User: The target is a GAF domain-containing protein from Streptomyces.

Target sequence: MLSAALNRVLEITQTGMGNVQLAESGRLRMVRHSGLAREFTSYFAFVDQQTTSCAQAAEQRRQVTVRDVATEDVFDEGSRQVILRAGSRGCHSVPLVNRAGVAIGMVSSHHERPLPGFSPAQLRVLETSGVMVGRWLSRHRRTVVLDALAHLHTAATAQR

Starting binder sequence: DLSDLNPEDQEQARISISLFLYFLNAAIKNPESSLRDIIDGILFFIDFFIDEVIKPAKRRARQ

The two are predicted to dock like this:
Amino acid sequence: MLSAALNRVLEITQTGMGNVQLAESGRLRMVRHSGLAREFTSYFAFVDQQTTSCAQAAEQRRQVTVRDVATEDVFDEGSRQVILRAGSRGCHSVPLVNRAGVAIGMVSSHHERPLPGFSPAQLRVLETSGVMVGRWLSRHRRTVVLDALAHLHTAATAQR
Amino acid sequence: DLSDLNPEDQEQARISISLFLYFLNAAIKNPESSLRDIIDGILFFIDFFIDEVIKPAKRRARQ
Repeated sequence: MLSAALNRVLEITQTGMGNVQLAESGRLRMVRHSGLAREFTSYFAFVDQQTTSCAQAAEQRRQVTVRDVATEDVFDEGSRQVILRAGSRGCHSVPLVNRAGVAIGMVSSHHERPLPGFSPAQLRVLETSGVMVGRWLSRHRRTVVLDALAHLHTAATAQR
Repeated sequence: DLSDLNPEDQEQARISISLFLYFLNAAIKNPESSLRDIIDGILFFIDFFIDEVIKPAKRRARQ
């Protein structure tokens, strides 16, 4: 699901660079990436203190478009330089939201040129993707926990 | 059909179905996907579509 969600977002936004993050203990952990250099993926492996478009999208519970990374105020300077060195001049962040509208993950695209913005139709498809994947992720996490508990129970009874 | 819904809600329904078909196709092509995974995804979408697309849209159309 997460890889397919990343691929769909990259297709809609027409780029080969992007990542997926999951909310964990008050921070975002990068769990998927494509087309991004190791410096970028290492620097953003966990996002907790950085001012970035993904942090802003998570806080605001809505999509954030950065038309030009070099000039927008969304980023702290350290993050801006890492993004620019990765070859990203424009980026867009889509929150994965649960039923309460809370961002439990993030899908971001990165673009080699400044973005002109996205049409309302593109933004609607991206938003729907975030809601659908976020709802799936919430359900999947619950199911994984229940299955893991059932597996541990079965293993314990098999040992007698 | 969905013809009694307002145009924005019809578009939202179309987008949701298109995204589901995209994710379903990705699951079918993935050799690690089981039949159970595919069935679980279909059941998820049915619940999602009813709760997040159809029910709100019918509430709005009634007004």

All structures and binding outcomes here come from computational prediction, and none has been measured in an experiment.

What happens with Y22N, F44Y and F45I together? Y22 lies against the target's A4, R8 and E11, hydrogen bonding to the latter two. F44 covers the target's M132, R135, W136 and R139, and F45 touches M132.

Expert: Predicted binding is greatly reduced, and the starting design remains the running best. No reliable bound arrangement emerges. Altering aromatic contacts on both binder helices may remove too much support, though no single edit can be blamed.

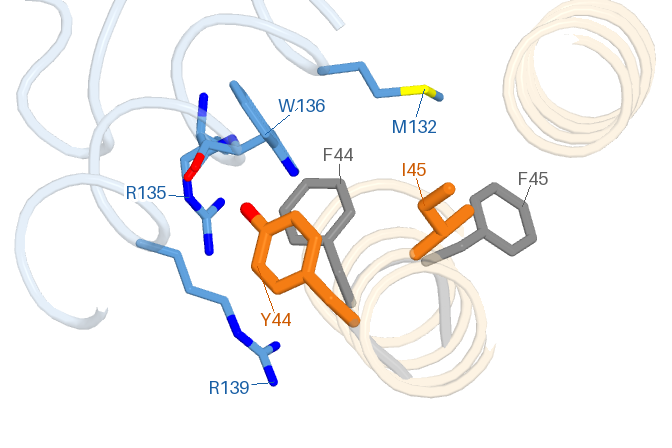
F44Y and F45I laid onto the earlier design's pose, with old side chains gray, new ones orange, and target M132, R135, W136 and R139 blue. The close-ups each come from a single predicted structure, whose polar contacts are dashed; only those that persist from model to model count as bonds in the text.

User: What about G41F? This glycine in the binder's second helix has no stable contact with the target.

Expert: Predicted binding is improved, so G41F enters the running best. The new ring packs against the target's M1 and W136, and the binder's E8 gains a backbone hydrogen bond with target R124. Phenylalanine probably covers nonpolar surface that glycine cannot reach, and it may also steady the helix.

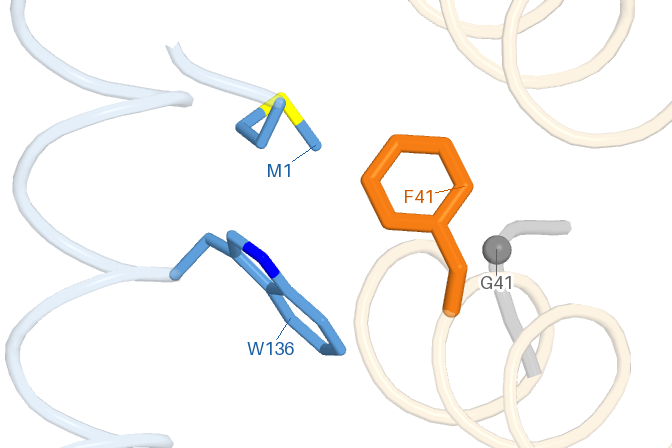
G41F beside target M1 and W136.

User: Suppose R36T, F44W and F45L are combined. R36 has no lasting contact, F44 spans the target's M132, R135, W136 and R139, and F45 meets M132.

Expert: This variant has sharply reduced predicted binding and is dropped. It cannot be placed on the target with confidence. The patch around target M132 may be sensitive to shape, since both phenylalanines give way to other hydrophobic residues, but R36T could also contribute.

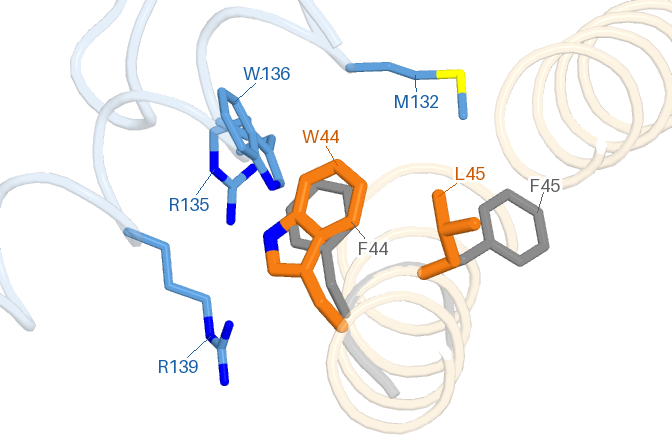
F44W and F45L near target M132, R135, W136 and R139.

User: How do E8K, F41H and F44L fare? E8 makes a salt bridge and a backbone hydrogen bond with target R124. F41 rests on target M1 and W136, next to F44's patch.

Expert: They leave predicted binding reduced and are not kept. K8 loses hold of R124, plausibly through charge repulsion. H41 retains both partners, while L44 keeps the target's R135, W136 and R139 but misses M132. Any of the three edits could matter.

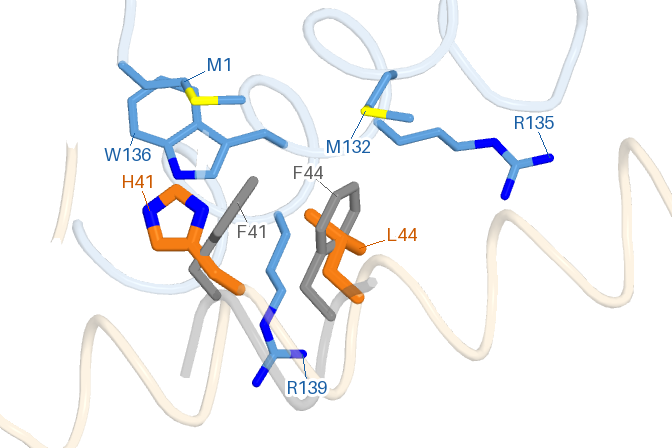
F44L and F41H with target M1, M132, R135, W136 and R139.

User: And F41H alone, replacing the ring that lies on target M1 and W136?

Expert: Predicted binding is reduced, so F41 stays. Here histidine only grazes M1. The binder's Y22 gains a hydrogen bond to target E11, but its L19 loses target V125. A smaller, more polar ring seems less suited to this nonpolar spot.

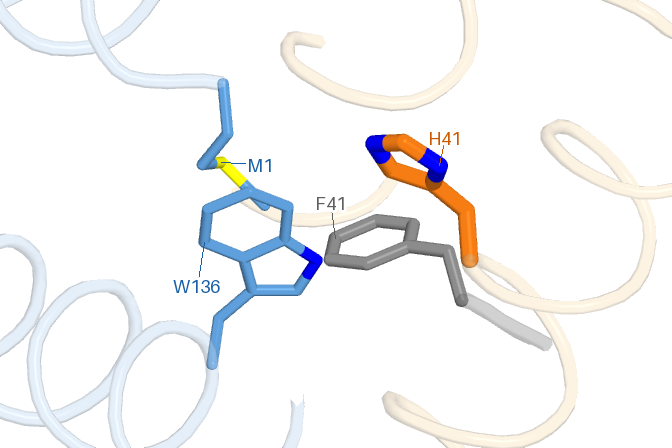
F41H next to target M1 and W136.

User: What do E8Y, Q12W and E52Q do? E8 pairs with target R124, Q12 hydrogen bonds to target R124 and T128, and E52 forms a salt bridge with target R135.

Expert: The result is greatly reduced predicted binding, and the edits are discarded. Y8 hardly reaches R124, W12 packs and hydrogen bonds with T128, and Q52 holds R135 through a hydrogen bond and packing. The binder's D51 also loses its salt bridge to target R99. Losing several charge pairs at once may be the cost.

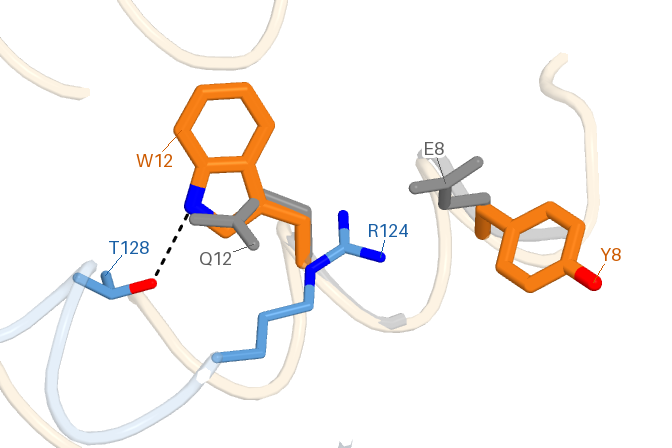
Q12W and E8Y by target R124 and T128.

User: What if Q12K is the only edit, at the glutamine bonded to target R124 and T128?

Expert: Predicted binding is essentially unchanged, and the running best keeps Q12. K12 finds no steady partner, and the binder's E11 takes over the salt bridge to R124 from E8. That swap may compensate, suggesting this polar edge can rearrange.

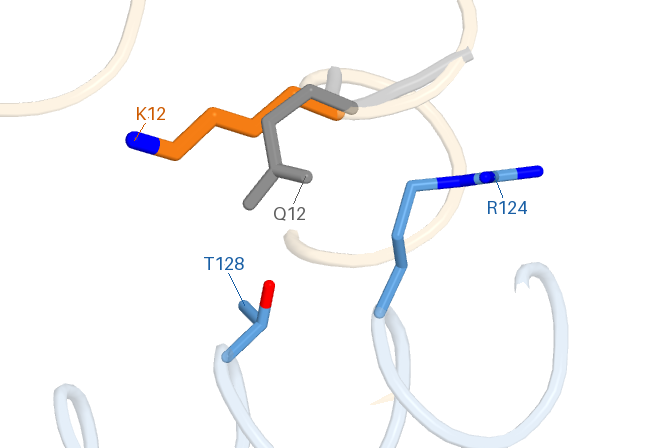
Q12K with target R124 and T128.

User: Consider D9A, F23I and F48L. D9 has no stable contact. F23 nestles among the target's M1, A4, A5, M132 and V133, and F48 lies on its V131, M132 and R135.

Expert: Predicted binding is severely reduced, with no dependable bound structure, so none is carried forward. The smaller side chains probably cannot fill the space the two rings occupy around target M132, although their separate effects are unknown.

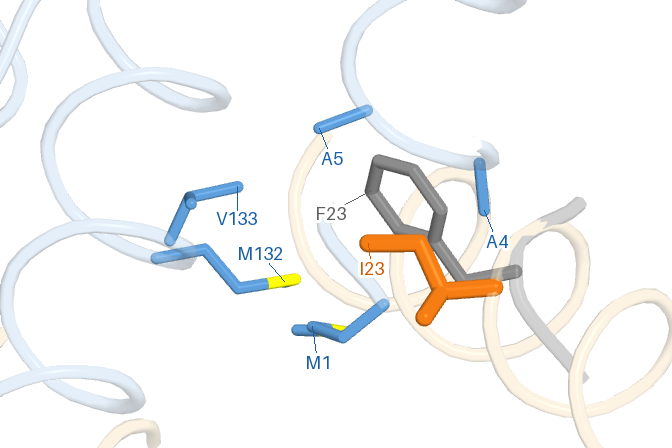
F23I amid target M1, A4, A5, M132 and V133.

User: How about N6S, S16T and A27L? Loop residue N6 and first-helix A27 make no steady contact, and S16 just brushes target T128 and M132.

Expert: Together they give improved predicted binding, and all three join the running best. L27 now packs on target M1, S6 stays free, and T16 still only brushes its neighbors. The binder's E8 loses its backbone hydrogen bond with target R124. Extra nonpolar cover on M1 is a plausible explanation, though no edit is isolated.

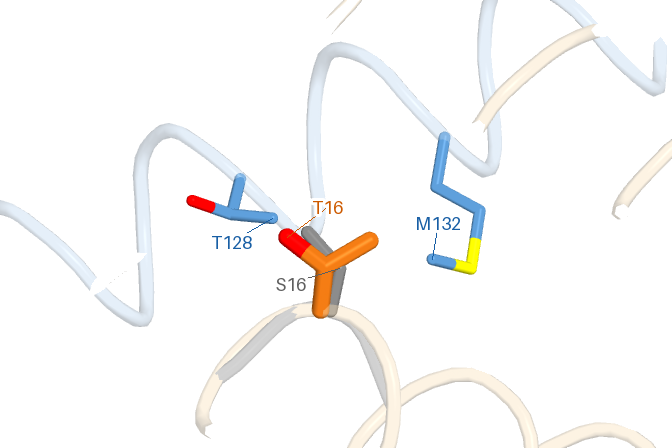
S16T near target T128 and M132.

User: What does A26D do, at an alanine in faint contact with target A4?

Expert: It leaves predicted binding about unchanged and is not adopted. D26 packs on A4 and hydrogen bonds to the backbone of target M1, while the binder's Y22 loses its bond to the backbone of target R8. The gain and loss may cancel.

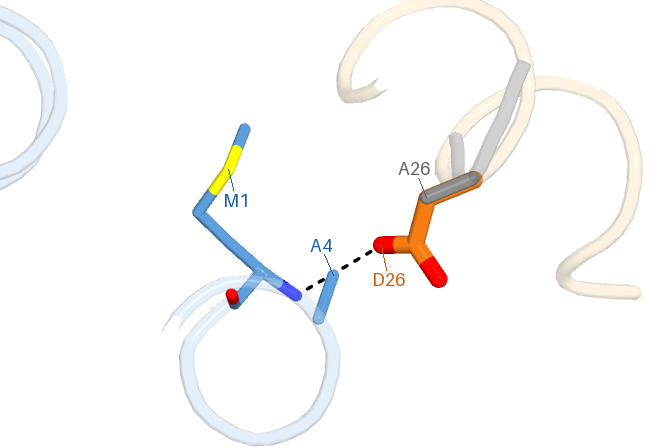
A26D beside target M1 and A4.

User: And D51Q, where the aspartate forms a salt bridge with target R99?

Expert: Predicted binding is practically unchanged, and D51 is retained. Q51 has no lasting contact, so the bridge appears to add little, as is common for charge pairs exposed to water.

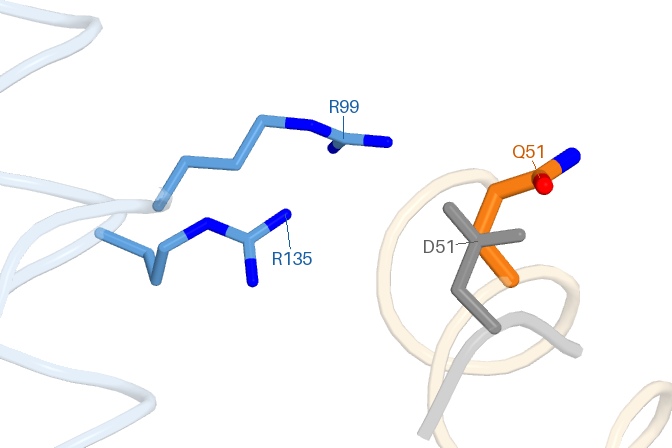
D51Q with target R99 and R135.

User: What follows from F41G, I46R and I50E? F41 covers target M1 and W136, while neither isoleucine engages the target.

Expert: Predicted binding is reduced, so the running best stands. None of the new residues makes steady contact, the binder's L27 loses M1, and its D40 loses W136. Undoing G41F is the likeliest cause, given that edit's effect alone.

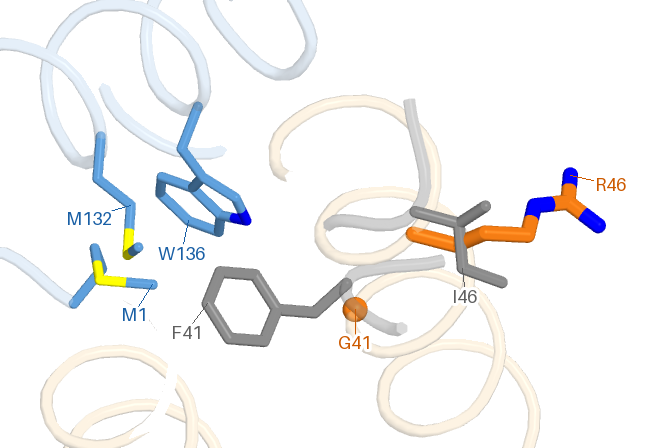
F41G and I46R with target M1, M132 and W136.

User: What about T16S, L27G and L35E? T16 skims target T128 and M132, L27 touches target M1, and L35 has no regular partner.

Expert: The variant shows reduced predicted binding and is set aside. S16 skims the same residues, while G27 and E35 hold nothing. Losing the M1 contact may matter, and glycine could loosen the helix.

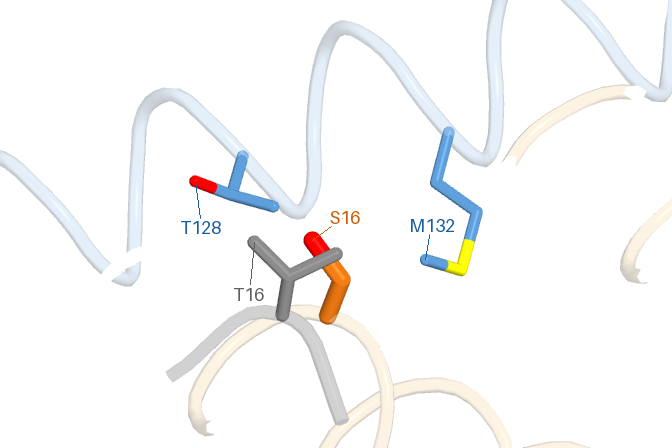
T16S close to target T128 and M132.

User: Suppose the edits are D40N, F41L and F48A. D40 touches target W136, F41 lies on target M1 and W136, and F48 on target V131, M132 and R135.

Expert: Predicted binding is greatly reduced, and they are all dropped. N40 loses W136, L41 scarcely reaches M1, and A48 misses V131. Elsewhere, the binder's F23 loses M132 and its L19 loses target V125. Shrinking two rings probably loosens the hydrophobic core, and the hydrogen bonds gained by the binder's E8 and Y22 do not seem to compensate.

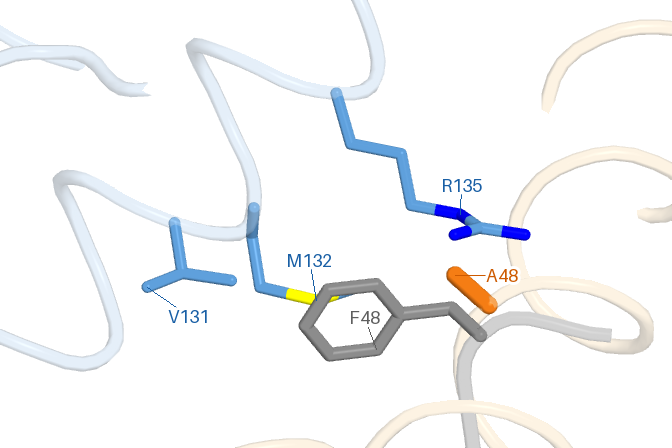
F48A facing target V131, M132 and R135.

User: How do F23E, L27A and D51E turn out? F23 sits among the target's M1, A4, A5, M132 and V133, L27 meets M1, and D51 pairs with target R99.

Expert: With these, predicted binding is reduced, and the running best is kept. E23 touches M1 and A4 and hydrogen bonds to the A5 backbone, but loses M132 and V133. A27 and E51 have no steady partners, though the binder's E52 picks up R99. A charge in this nonpolar pocket is probably costly, as may be the shorter side chain at 27.

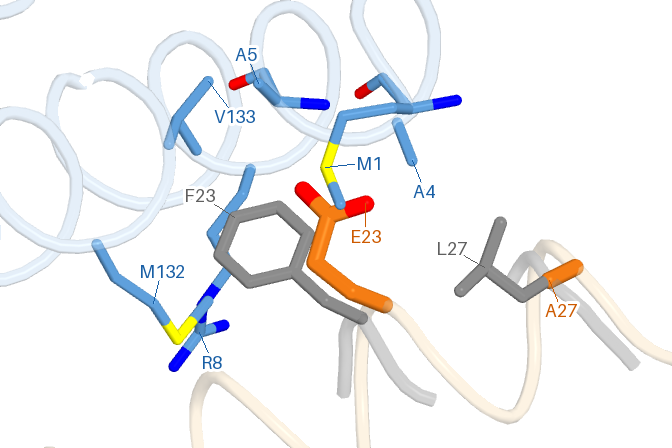
F23E and L27A with target M1, A4, A5, R8, M132 and V133.

User: What happens with D1S, R14K and K55E? None of these binder residues has a stable contact with the target.

Expert: Predicted binding is improved, and the three edits pass into the running best. The new residues make no steady contacts either, so the contacts do not explain the gain.

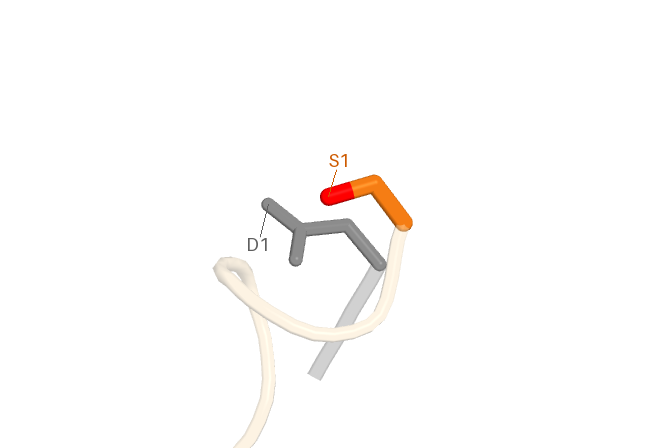
D1S, with no target residue near enough to be drawn.

User: And F23M, F44H and E52R? F23 fills the pocket between target A4 and V133, F44 covers the patch around target W136, and E52 pairs with target R135.

Expert: They bring drastically reduced predicted binding and are not kept. No credible bound arrangement is found. Weaker nonpolar packing and an arginine facing R135 could each contribute.

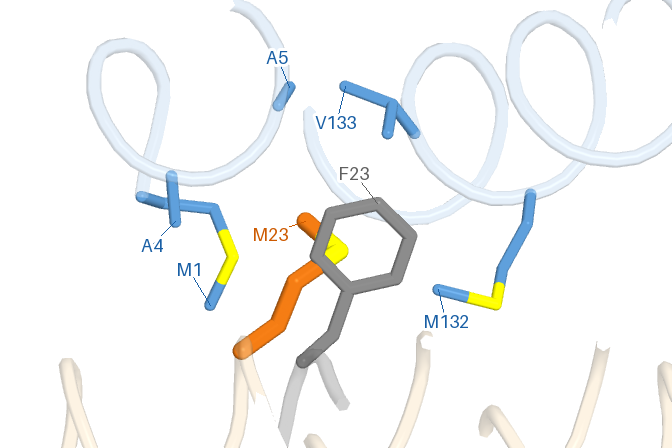
F23M among target M1, A4, A5, M132 and V133.

User: What about L19P? This first-helix leucine contacts the target's R8, V125, T128, S129 and M132.

Expert: Predicted binding is reduced, so L19 stays. P19 keeps only S129 and M132. Nearby contacts shift, with the binder's S18 gaining a hydrogen bond to R8 and its Q12 losing one to T128. Proline reaches less far and probably distorts the helix.

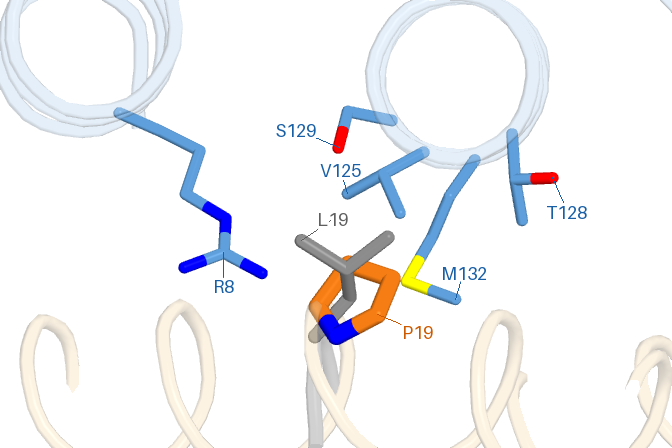
L19P with target R8, V125, T128, S129 and M132.

User: How do T16S, E52Q and E55R fare? T16 lightly touches target T128 and M132, E52 forms a salt bridge with target R135, and E55 has no steady partner.

Expert: Predicted binding is effectively unchanged, and the running best stays as it is. S16 behaves like T16, Q52 packs on R135 without the bridge, and R55 comes near the like-charged target R99. These positions seem tolerant, unless opposing effects cancel.

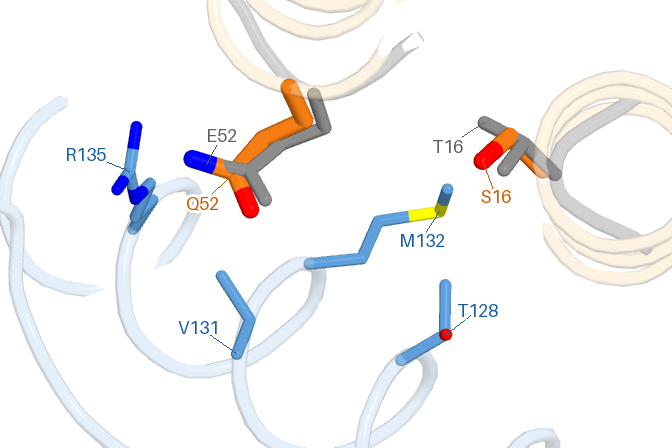
E52Q and T16S with target T128, V131, M132 and R135.

User: Which design is best overall, and what does this target want?

Expert: The best carries D1S, N6S, R14K, S16T, A27L, G41F and K55E. Its predicted binding is greatly improved over the start, and its interface is modelled with confidence.

Final binder sequence: SLSDLSPEDQEQAKITISLFLYFLNALIKNPESSLRDIIDFILFFIDFFIDEVIEPAKRRARQ

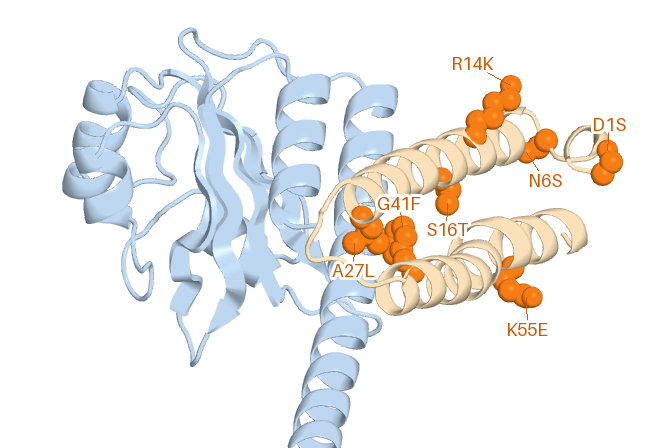
The whole final complex, with the target pale blue, the binder pale orange, and side chains that differ from the start as orange spheres.

The predictions favor broad hydrophobic cover around the target's M132, extending to its M1 and W136. The binder's first helix supplies I15, L19, Y22, F23 and L27, and its second supplies F41, F44, F45 and F48. Single edits give the clearest evidence: phenylalanine at 41 over glycine or histidine, and leucine at 19 over proline. Keeping the rings at 22, 23, 44, 45 and 48 and leucine at 27 also looks favorable, though that rests on combined edits.

The rim suits polar and acidic side chains facing the target's R99, R124 and R135, but the binder's Q12, D51 and E52 each appear replaceable. The predictions argue against shrinking the core's side chains, making them polar or charged, putting proline in the first helix, or removing several of the rim's charge pairs at once.